# A nanobody against a Streptomyces STAS domain

How do you grip a surface that is both oily and charged? Our site, on a STAS domain-containing protein from Streptomyces, mixed helical leucines with loops carrying aromatic and acidic side chains. A binder had to cover the greasy parts without depriving the polar groups of partners once water left.

The target: MGTRIALSPGGRAATLTVDSDIDDRARPGIESAAARLPFTVRYLTLDLARVDFVDSSLLHVLRTVDLSVSGRGGLLRVRGLRPQPSRLLTLAADLWPEARWQAYAATAGSN

The starting nanobody: DVQLVESGGGLVQPGGSLRLSCAASESIENYLLMAWYRQGPGEQRELVAVITSDSKTHYADSVKGRFTISRDNAKNMVYLLMSNLRPEDTAVYYCNRLNSRPWGQGTQVTVSS

In silico complex, binder last:
Amino acid sequence: MGTRIALSPGGRAATLTVDSDIDDRARPGIESAAARLPFTVRYLTLDLARVDFVDSSLLHVLRTVDLSVSGRGGLLRVRGLRPQPSRLLTLAADLWPEARWQAYAATAGSN
Amino acid sequence: DVQLVESGGGLVQPGGSLRLSCAASESIENYLLMAWYRQGPGEQRELVAVITSDSKTHYADSVKGRFTISRDNAKNMVYLLMSNLRPEDTAVYYCNRLNSRPWGQGTQVTVSS
Repeated sequence: MGTRIALSPGGRAATLTVDSDIDDRARPGIESAAARLPFTVRYLTLDLARVDFVDSSLLHVLRTVDLSVSGRGGLLRVRGLRPQPSRLLTLAADLWPEARWQAYAATAGSN
Repeated sequence: DVQLVESGGGLVQPGGSLRLSCAASESIENYLLMAWYRQGPGEQRELVAVITSDSKTHYADSVKGRFTISRDNAKNMVYLLMSNLRPEDTAVYYCNRLNSRPWGQGTQVTVSS
């Protein structure tokens, strides 16, 4: 499972790039990569530009990673949603309008 | 790991009712959502209904008002109550955790006069 971490100079920002489907097999690797980030990271981007397919594991990943980052006072955003993952997040936003699902889905609209 | 077994399909006349069941091999209490899909002859698999862990629901427009999804966490069961069935509801119906592979064998529903 391909999950890669890139840190900014100074270590305040990180990008977590996933280049596999997000399912039960991929979930632990993604969550573990996020958990290993230096405590100085305040801005995390989850880059899904290479992810064509997700199941409900994406929702679990986003919840877990967001809790981890926000617990240290940081912010999580998602970048590069392809059509199928975007449709899943749109469904989640409809089901739970009070949660952050719409915020994640909105980042796909910039390209 | 989890096994989802669909049952309750059969032959039914238009306007009839049928209840599908989905038995899970483990507790479903913590799954964020469970879903029913269907696949008609020569068609892509399509989402029919979703129920969340906090009992919110979503339905495809084609079944809204006729189908009801429910879950019974104590029995590890998900149900699809289908009413006022139409020939276009003929399909293999699948229970799933939203696009999770592998898919089960499904249960055939045939609506024919």

Every structure and outcome you will meet came from computation, with no experiment behind it. Numbering runs sequentially along each chain and follows no antibody scheme. At each step a script changed one binder residue in the current lead, the best design up to then.

## CDR1 and CDR3 near the target's Ser56 helix

The first step was Asn30Asp, in CDR1, where the asparagine only grazed the target's His60. Predicted binding was preserved, and the lead stayed. The aspartate found no lasting partner, so this position probably contributed little.

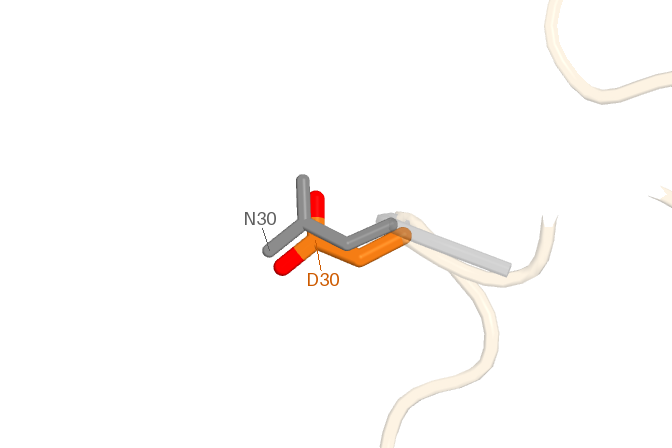
Asn30Asp, with no target residue near enough to draw; close-ups show the old side chain in gray, the new in orange and target residues in blue. The close-ups each come from a single predicted structure, whose polar contacts are dashed; a bond that most other predictions lack is treated as absent in the text.

Next came Arg97Gln, in CDR3. The arginine formed a salt bridge with the target's Asp24 and hydrogen-bonded to the backbone at target Ser56. The variant was predicted to perform on par with the current lead, which we kept. Glutamine held the Ser56 bond without the salt bridge, while binder Leu47 picked up target Leu91. The charge was apparently not indispensable.

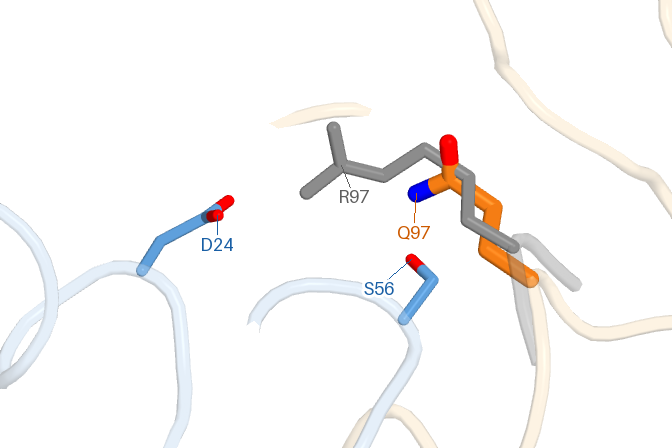
Arg97Gln, with target Asp24 and Ser56.

Arg97Ile put a branched hydrocarbon in place of that same link to Asp24 and Ser56. The modelled interface was plausibly less stable. Isoleucine made no steady contact, and binder Leu32 and Asn99 let go of target Leu59 and Asp55, respectively. Most likely it suited these polar surroundings poorly.

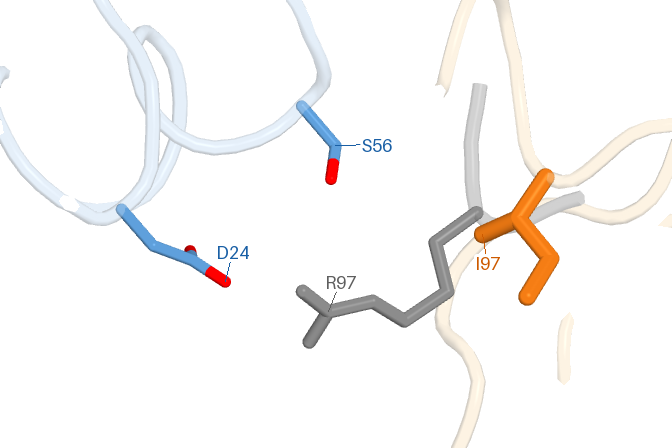
Arg97Ile, with target Asp24 and Ser56.

Leu33Ile altered a CDR1 leucine that rested against the target's Trp96. In predicted binding, the variant was no different from the current lead and was set aside. Isoleucine kept Trp96 and also reached target Leu59, suggesting that either isomer fitted this space.

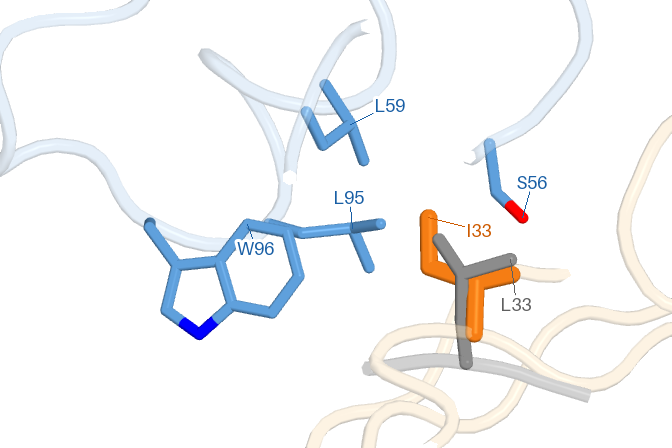
Leu33Ile, with target Ser56, Leu59, Leu95 and Trp96.

## The Trp96 patch and the CDR3 loop

Lys56Arg took us to CDR2, where the lysine lay against the target's Leu95 and Trp96. Computed binding came out stronger, and this variant became the current lead. Arginine kept both contacts, adding a hydrogen bond to the Leu95 backbone and a salt bridge with target Glu98. Its broad guanidinium group could presumably serve two polar partners while its stem covered the hydrophobic patch.

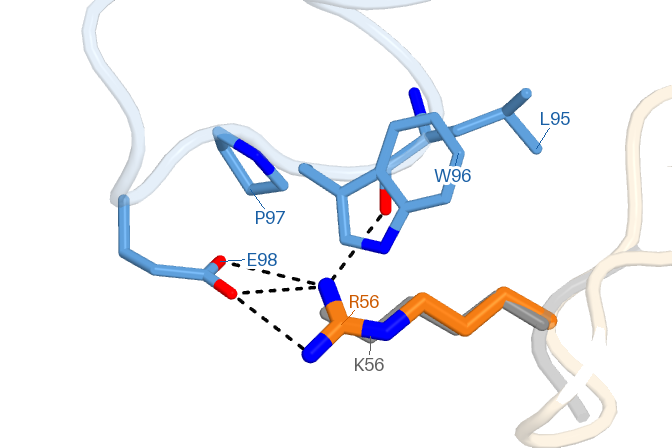
Lys56Arg, with target Leu95, Trp96, Pro97 and Glu98.

Arg97Tyr tried an aromatic ring where arginine engaged the target's Asp24 and Ser56. Predicted binding was impaired. The Ser56 bond survived and the salt bridge went. Since glutamine had shown that pattern at no cost, the contacts alone don't explain this; the rigid ring may have fitted less comfortably.

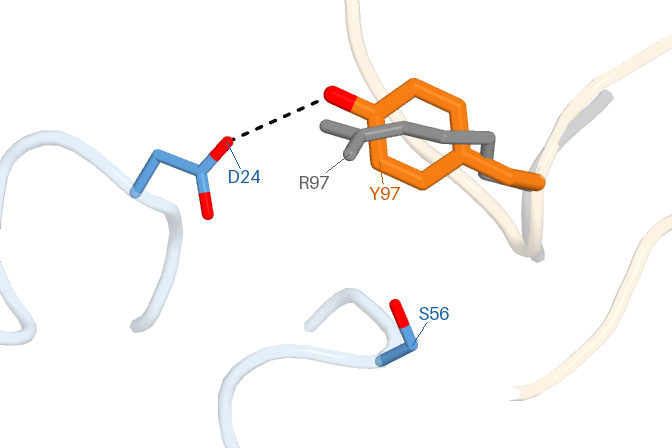
Arg97Tyr, with target Asp24 and Ser56.

Next door was Leu98Asn. This leucine shared a backbone-to-backbone hydrogen bond with target Ser56 and nestled against that residue, Leu88 and Leu91. The variant was predicted to perform worse than the current lead. Asparagine merely brushed those residues and target Asp55, the backbone bond disappeared, and binder Leu32, Arg97 and Asn99 each lost a contact. Hydrophobic packing here probably held the loop in place.

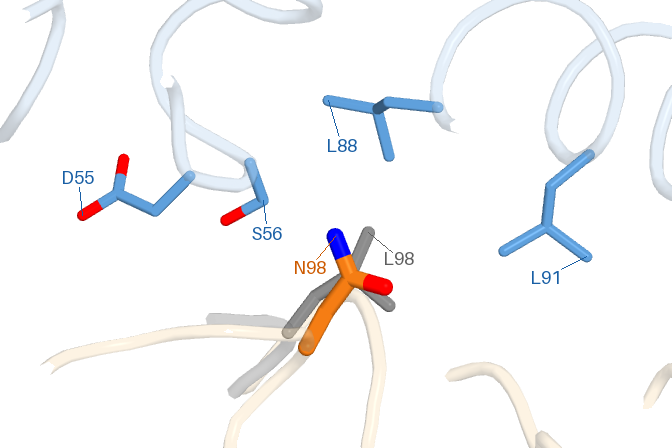
Leu98Asn, with target Asp55, Ser56, Leu88 and Leu91.

Asn99Val replaced a CDR3 residue that leaned on the target's Phe53 and Asp55. The modelled interface was plausibly less stable. Valine retained only Phe53, binder Arg97 and Leu98 each lost a contact with target Ser56, and binder Leu32 left target His60. Branching so near the backbone may have unsettled the loop.

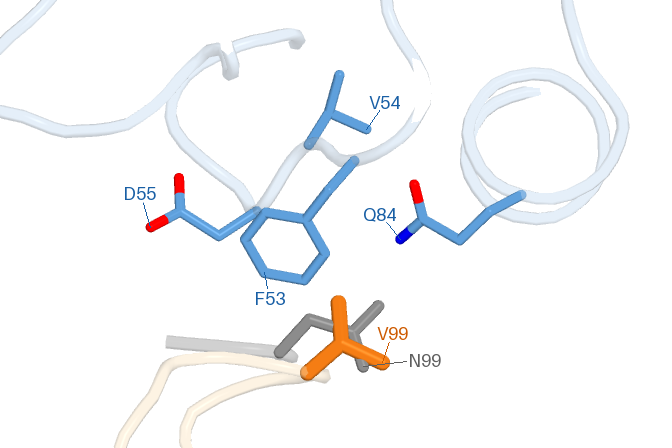
Asn99Val, with target Phe53, Val54, Asp55 and Gln84.

## CDR2 and CDR1 around Leu95 and Trp96

Arg56Ala trimmed back the side chain that spanned the target's Leu95, Trp96 and Glu98. The result was a weaker predicted binder than the current lead. Alanine scarcely reached Leu95, and binder His58 lost its contact there too. It seemed too short for either the packing or the polar bonds.

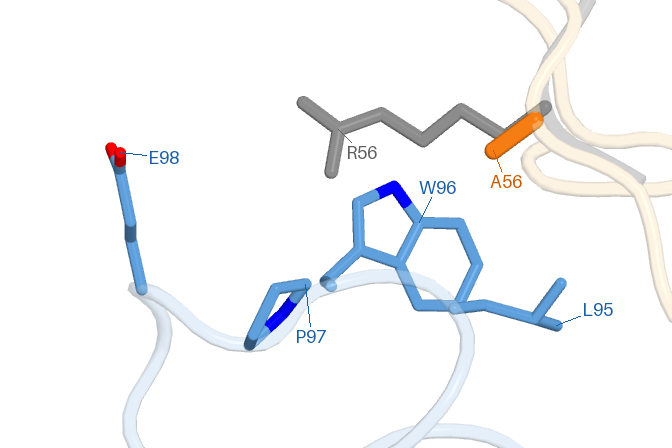
Arg56Ala, with target Leu95, Trp96, Pro97 and Glu98.

Asp54Leu changed a CDR2 aspartate that, in this lead, only skimmed the target's Trp96. Computed binding came out weaker. Leucine made no steady contact, and binder Arg56 stopped packing against target Leu95 and Trp96. Perhaps the aspartate helped to position that arginine.

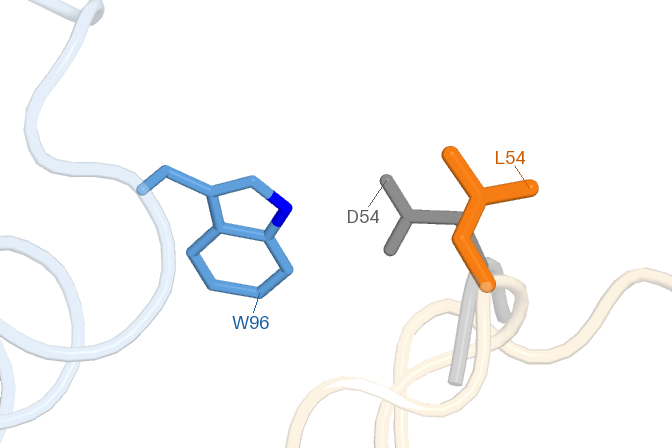
Asp54Leu, with target Trp96.

Arg56Leu offered a purely hydrophobic side chain where arginine met the target's Leu95, Trp96 and Glu98. Predicted binding was impaired. Leucine packed against Trp96 alone, while binder Leu32 gained target Arg63 and binder Val50 gained Leu95. Those additions apparently could not replace the hydrogen bond and salt bridge.

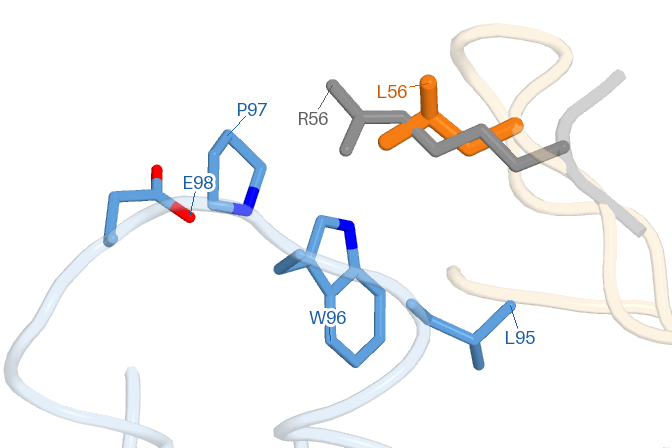
Arg56Leu, with target Leu95, Trp96, Pro97 and Glu98.

Leu33Tyr enlarged the CDR1 residue lying against target Trp96. The variant was predicted to perform far worse than the current lead. Tyrosine touched target Ser56, Leu59 and Trp96, but binder Leu32 lost Leu59 and binder Arg97 lost its salt bridge. A space that accepted isoleucine was probably too tight for the ring.

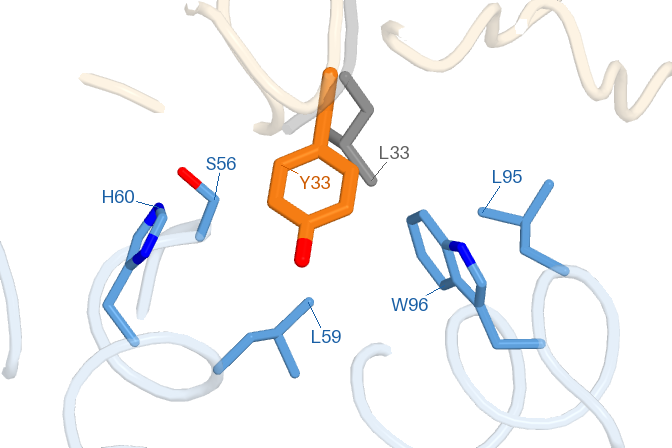
Leu33Tyr, with target Ser56, Leu59, His60, Leu95 and Trp96.

## The Phe53 and Trp96 flanks

Arg101Glu reversed the charge of a CDR3 residue that paired with the target's Asp21 and lay against its Phe53. The modelled interface was plausibly less stable. Glutamate held neither partner, although binder Ser100 gained a hydrogen bond to target Asp55. These nearby aspartates likely repelled another acid.

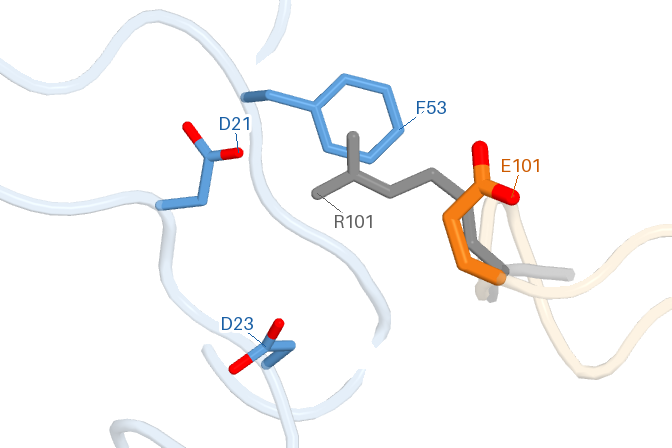
Arg101Glu, with target Asp21, Asp23 and Phe53.

Thr52Trp replaced a small CDR2 residue tucked against target Leu95 and Trp96. This gave a far weaker predicted binder than the current lead. Tryptophan kept both and added target Leu59, and binder Leu32 and Ser100 gained hydrogen bonds. But binder Leu33 lost Trp96, Val50 lost target Leu91, and Arg56 lost its bond to the Leu95 backbone. The bulky ring probably displaced its neighbors.

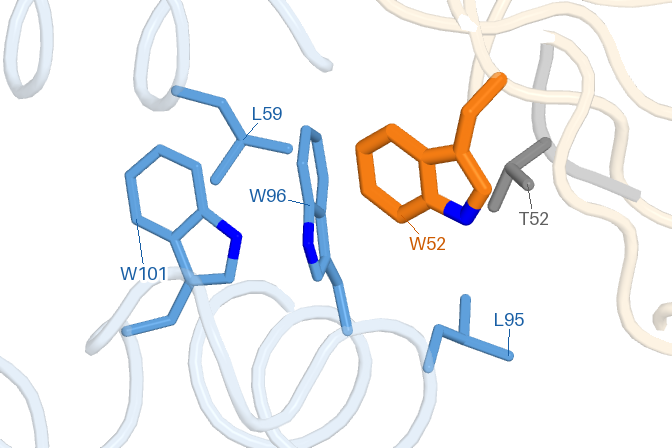
Thr52Trp, with target Leu59, Leu95, Trp96 and Trp101.

Asn99Leu revisited the residue resting on the target's Phe53 and Asp55. Computed binding came out about equal, so the lead stood. Leucine kept both partners, and binder Leu32 and Leu33 picked up target Arg63 and Leu59, respectively. Leucine, like asparagine, branches one carbon further out than valine, so shape seemed to matter more than polarity.

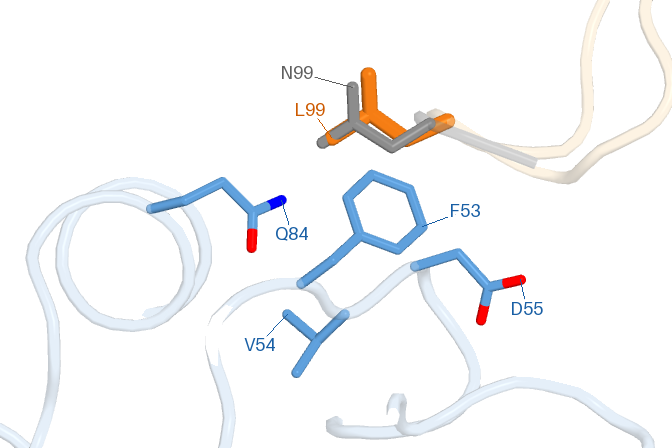
Asn99Leu, with target Phe53, Val54, Asp55 and Gln84.

Asp54Ile returned to the aspartate at the fringe of target Trp96. Predicted binding was severely impaired. Isoleucine hardly touched Trp96, binder Arg56 again lost its packing, and binder Val50 left target Leu91. Both hydrophobic replacements had disturbed the arginine, which suggested a supporting role for the aspartate.

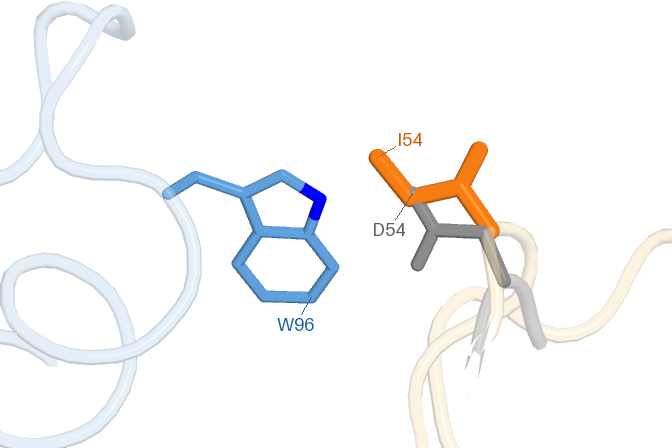
Asp54Ile, with target Trp96.

## CDR3 along Ser56

Arg97Ile came up again, now in the lead carrying Arg56, with the old side chain still tied to target Asp24 and Ser56. The variant was predicted to perform worse than the current lead. Isoleucine once more found no steady partner, presumably because it lacked a polar tip.

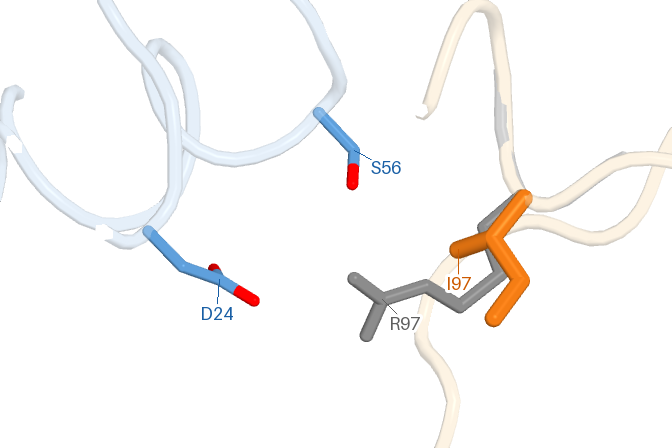
Arg97Ile in the lead carrying Arg56, with target Asp24 and Ser56.

Arg97Asn placed a short amide at that same link to Asp24 and Ser56. The modelled interface was plausibly less stable. Asparagine made no lasting contact, and binder Leu98 lost its packing against target Ser56, Leu88 and Leu91. Glutamine, one carbon longer, had been tolerated, so reach probably counted alongside polarity.

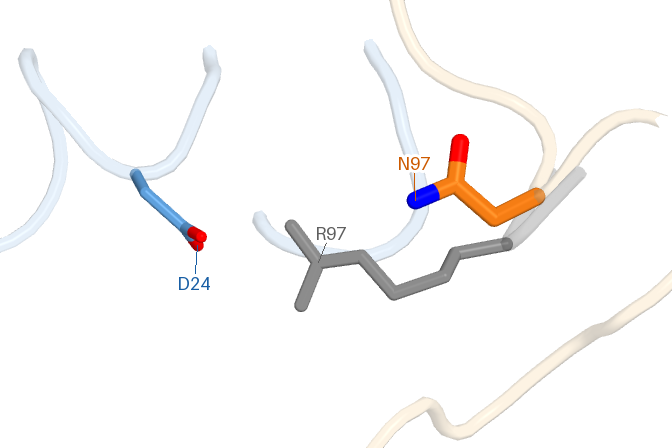
Arg97Asn, with target Asp24.

Leu98Tyr put a ring where leucine bonded to the backbone of target Ser56 and packed against it, Leu88 and Leu91. The variant was a stronger predicted binder and became the current lead. Tyrosine kept the backbone bond and both leucines. Binder Leu32 gained target Arg63, Leu33 gained target Leu59, and Asp54 hydrogen-bonded to target Trp96, while binder Val50 lost Leu91 and Arg101 lost its salt bridge. The ring may have covered the leucines better and reseated the binder, though the contacts don't single out a cause.

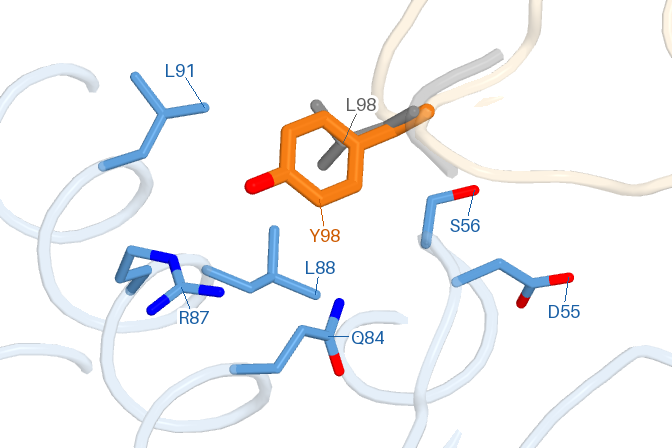
Leu98Tyr, with target Asp55, Ser56, Gln84, Arg87, Leu88 and Leu91.

## What this target wants

The best design carried Lys56Arg and Leu98Tyr. It was predicted to bind far better than the starting nanobody, with a confidently modelled interface.

Its sequence: DVQLVESGGGLVQPGGSLRLSCAASESIENYLLMAWYRQGPGEQRELVAVITSDSRTHYADSVKGRFTISRDNAKNMVYLLMSNLRPEDTAVYYCNRYNSRPWGQGTQVTVSS

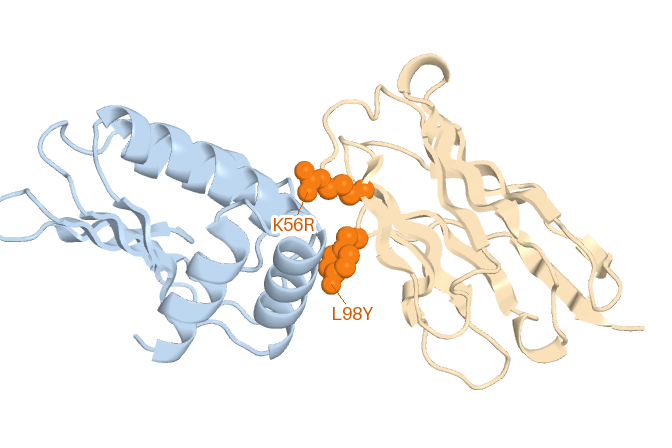
The final complex, with the target in pale blue, the binder in pale orange and the changed side chains as orange spheres.

So what did the predictions favor? At binder position 56, they favored arginine, which covered the target's Leu95 and Trp96 while reaching Glu98. At binder position 98, they favored a large side chain with a hydrophobic face, tyrosine above leucine, over target Leu88 and Leu91, with the backbone bond to Ser56 intact. Binder position 97 did best with a long, flexible, polar residue, arginine or glutamine.

Around these, the models favored keeping the binder's small Thr52 and polar Asp54, with leucine or isoleucine at 33 and asparagine or leucine at 99. Binder Leu32 and His58 also made contact but were never varied.

The predictions argued against large rings at binder positions 33 and 52, hydrophobic replacements at 54 and 56, asparagine at 98, valine at 99, and an acid at 101 facing the target's aspartates. Above all, they favored side chains that fitted without dislodging their neighbors.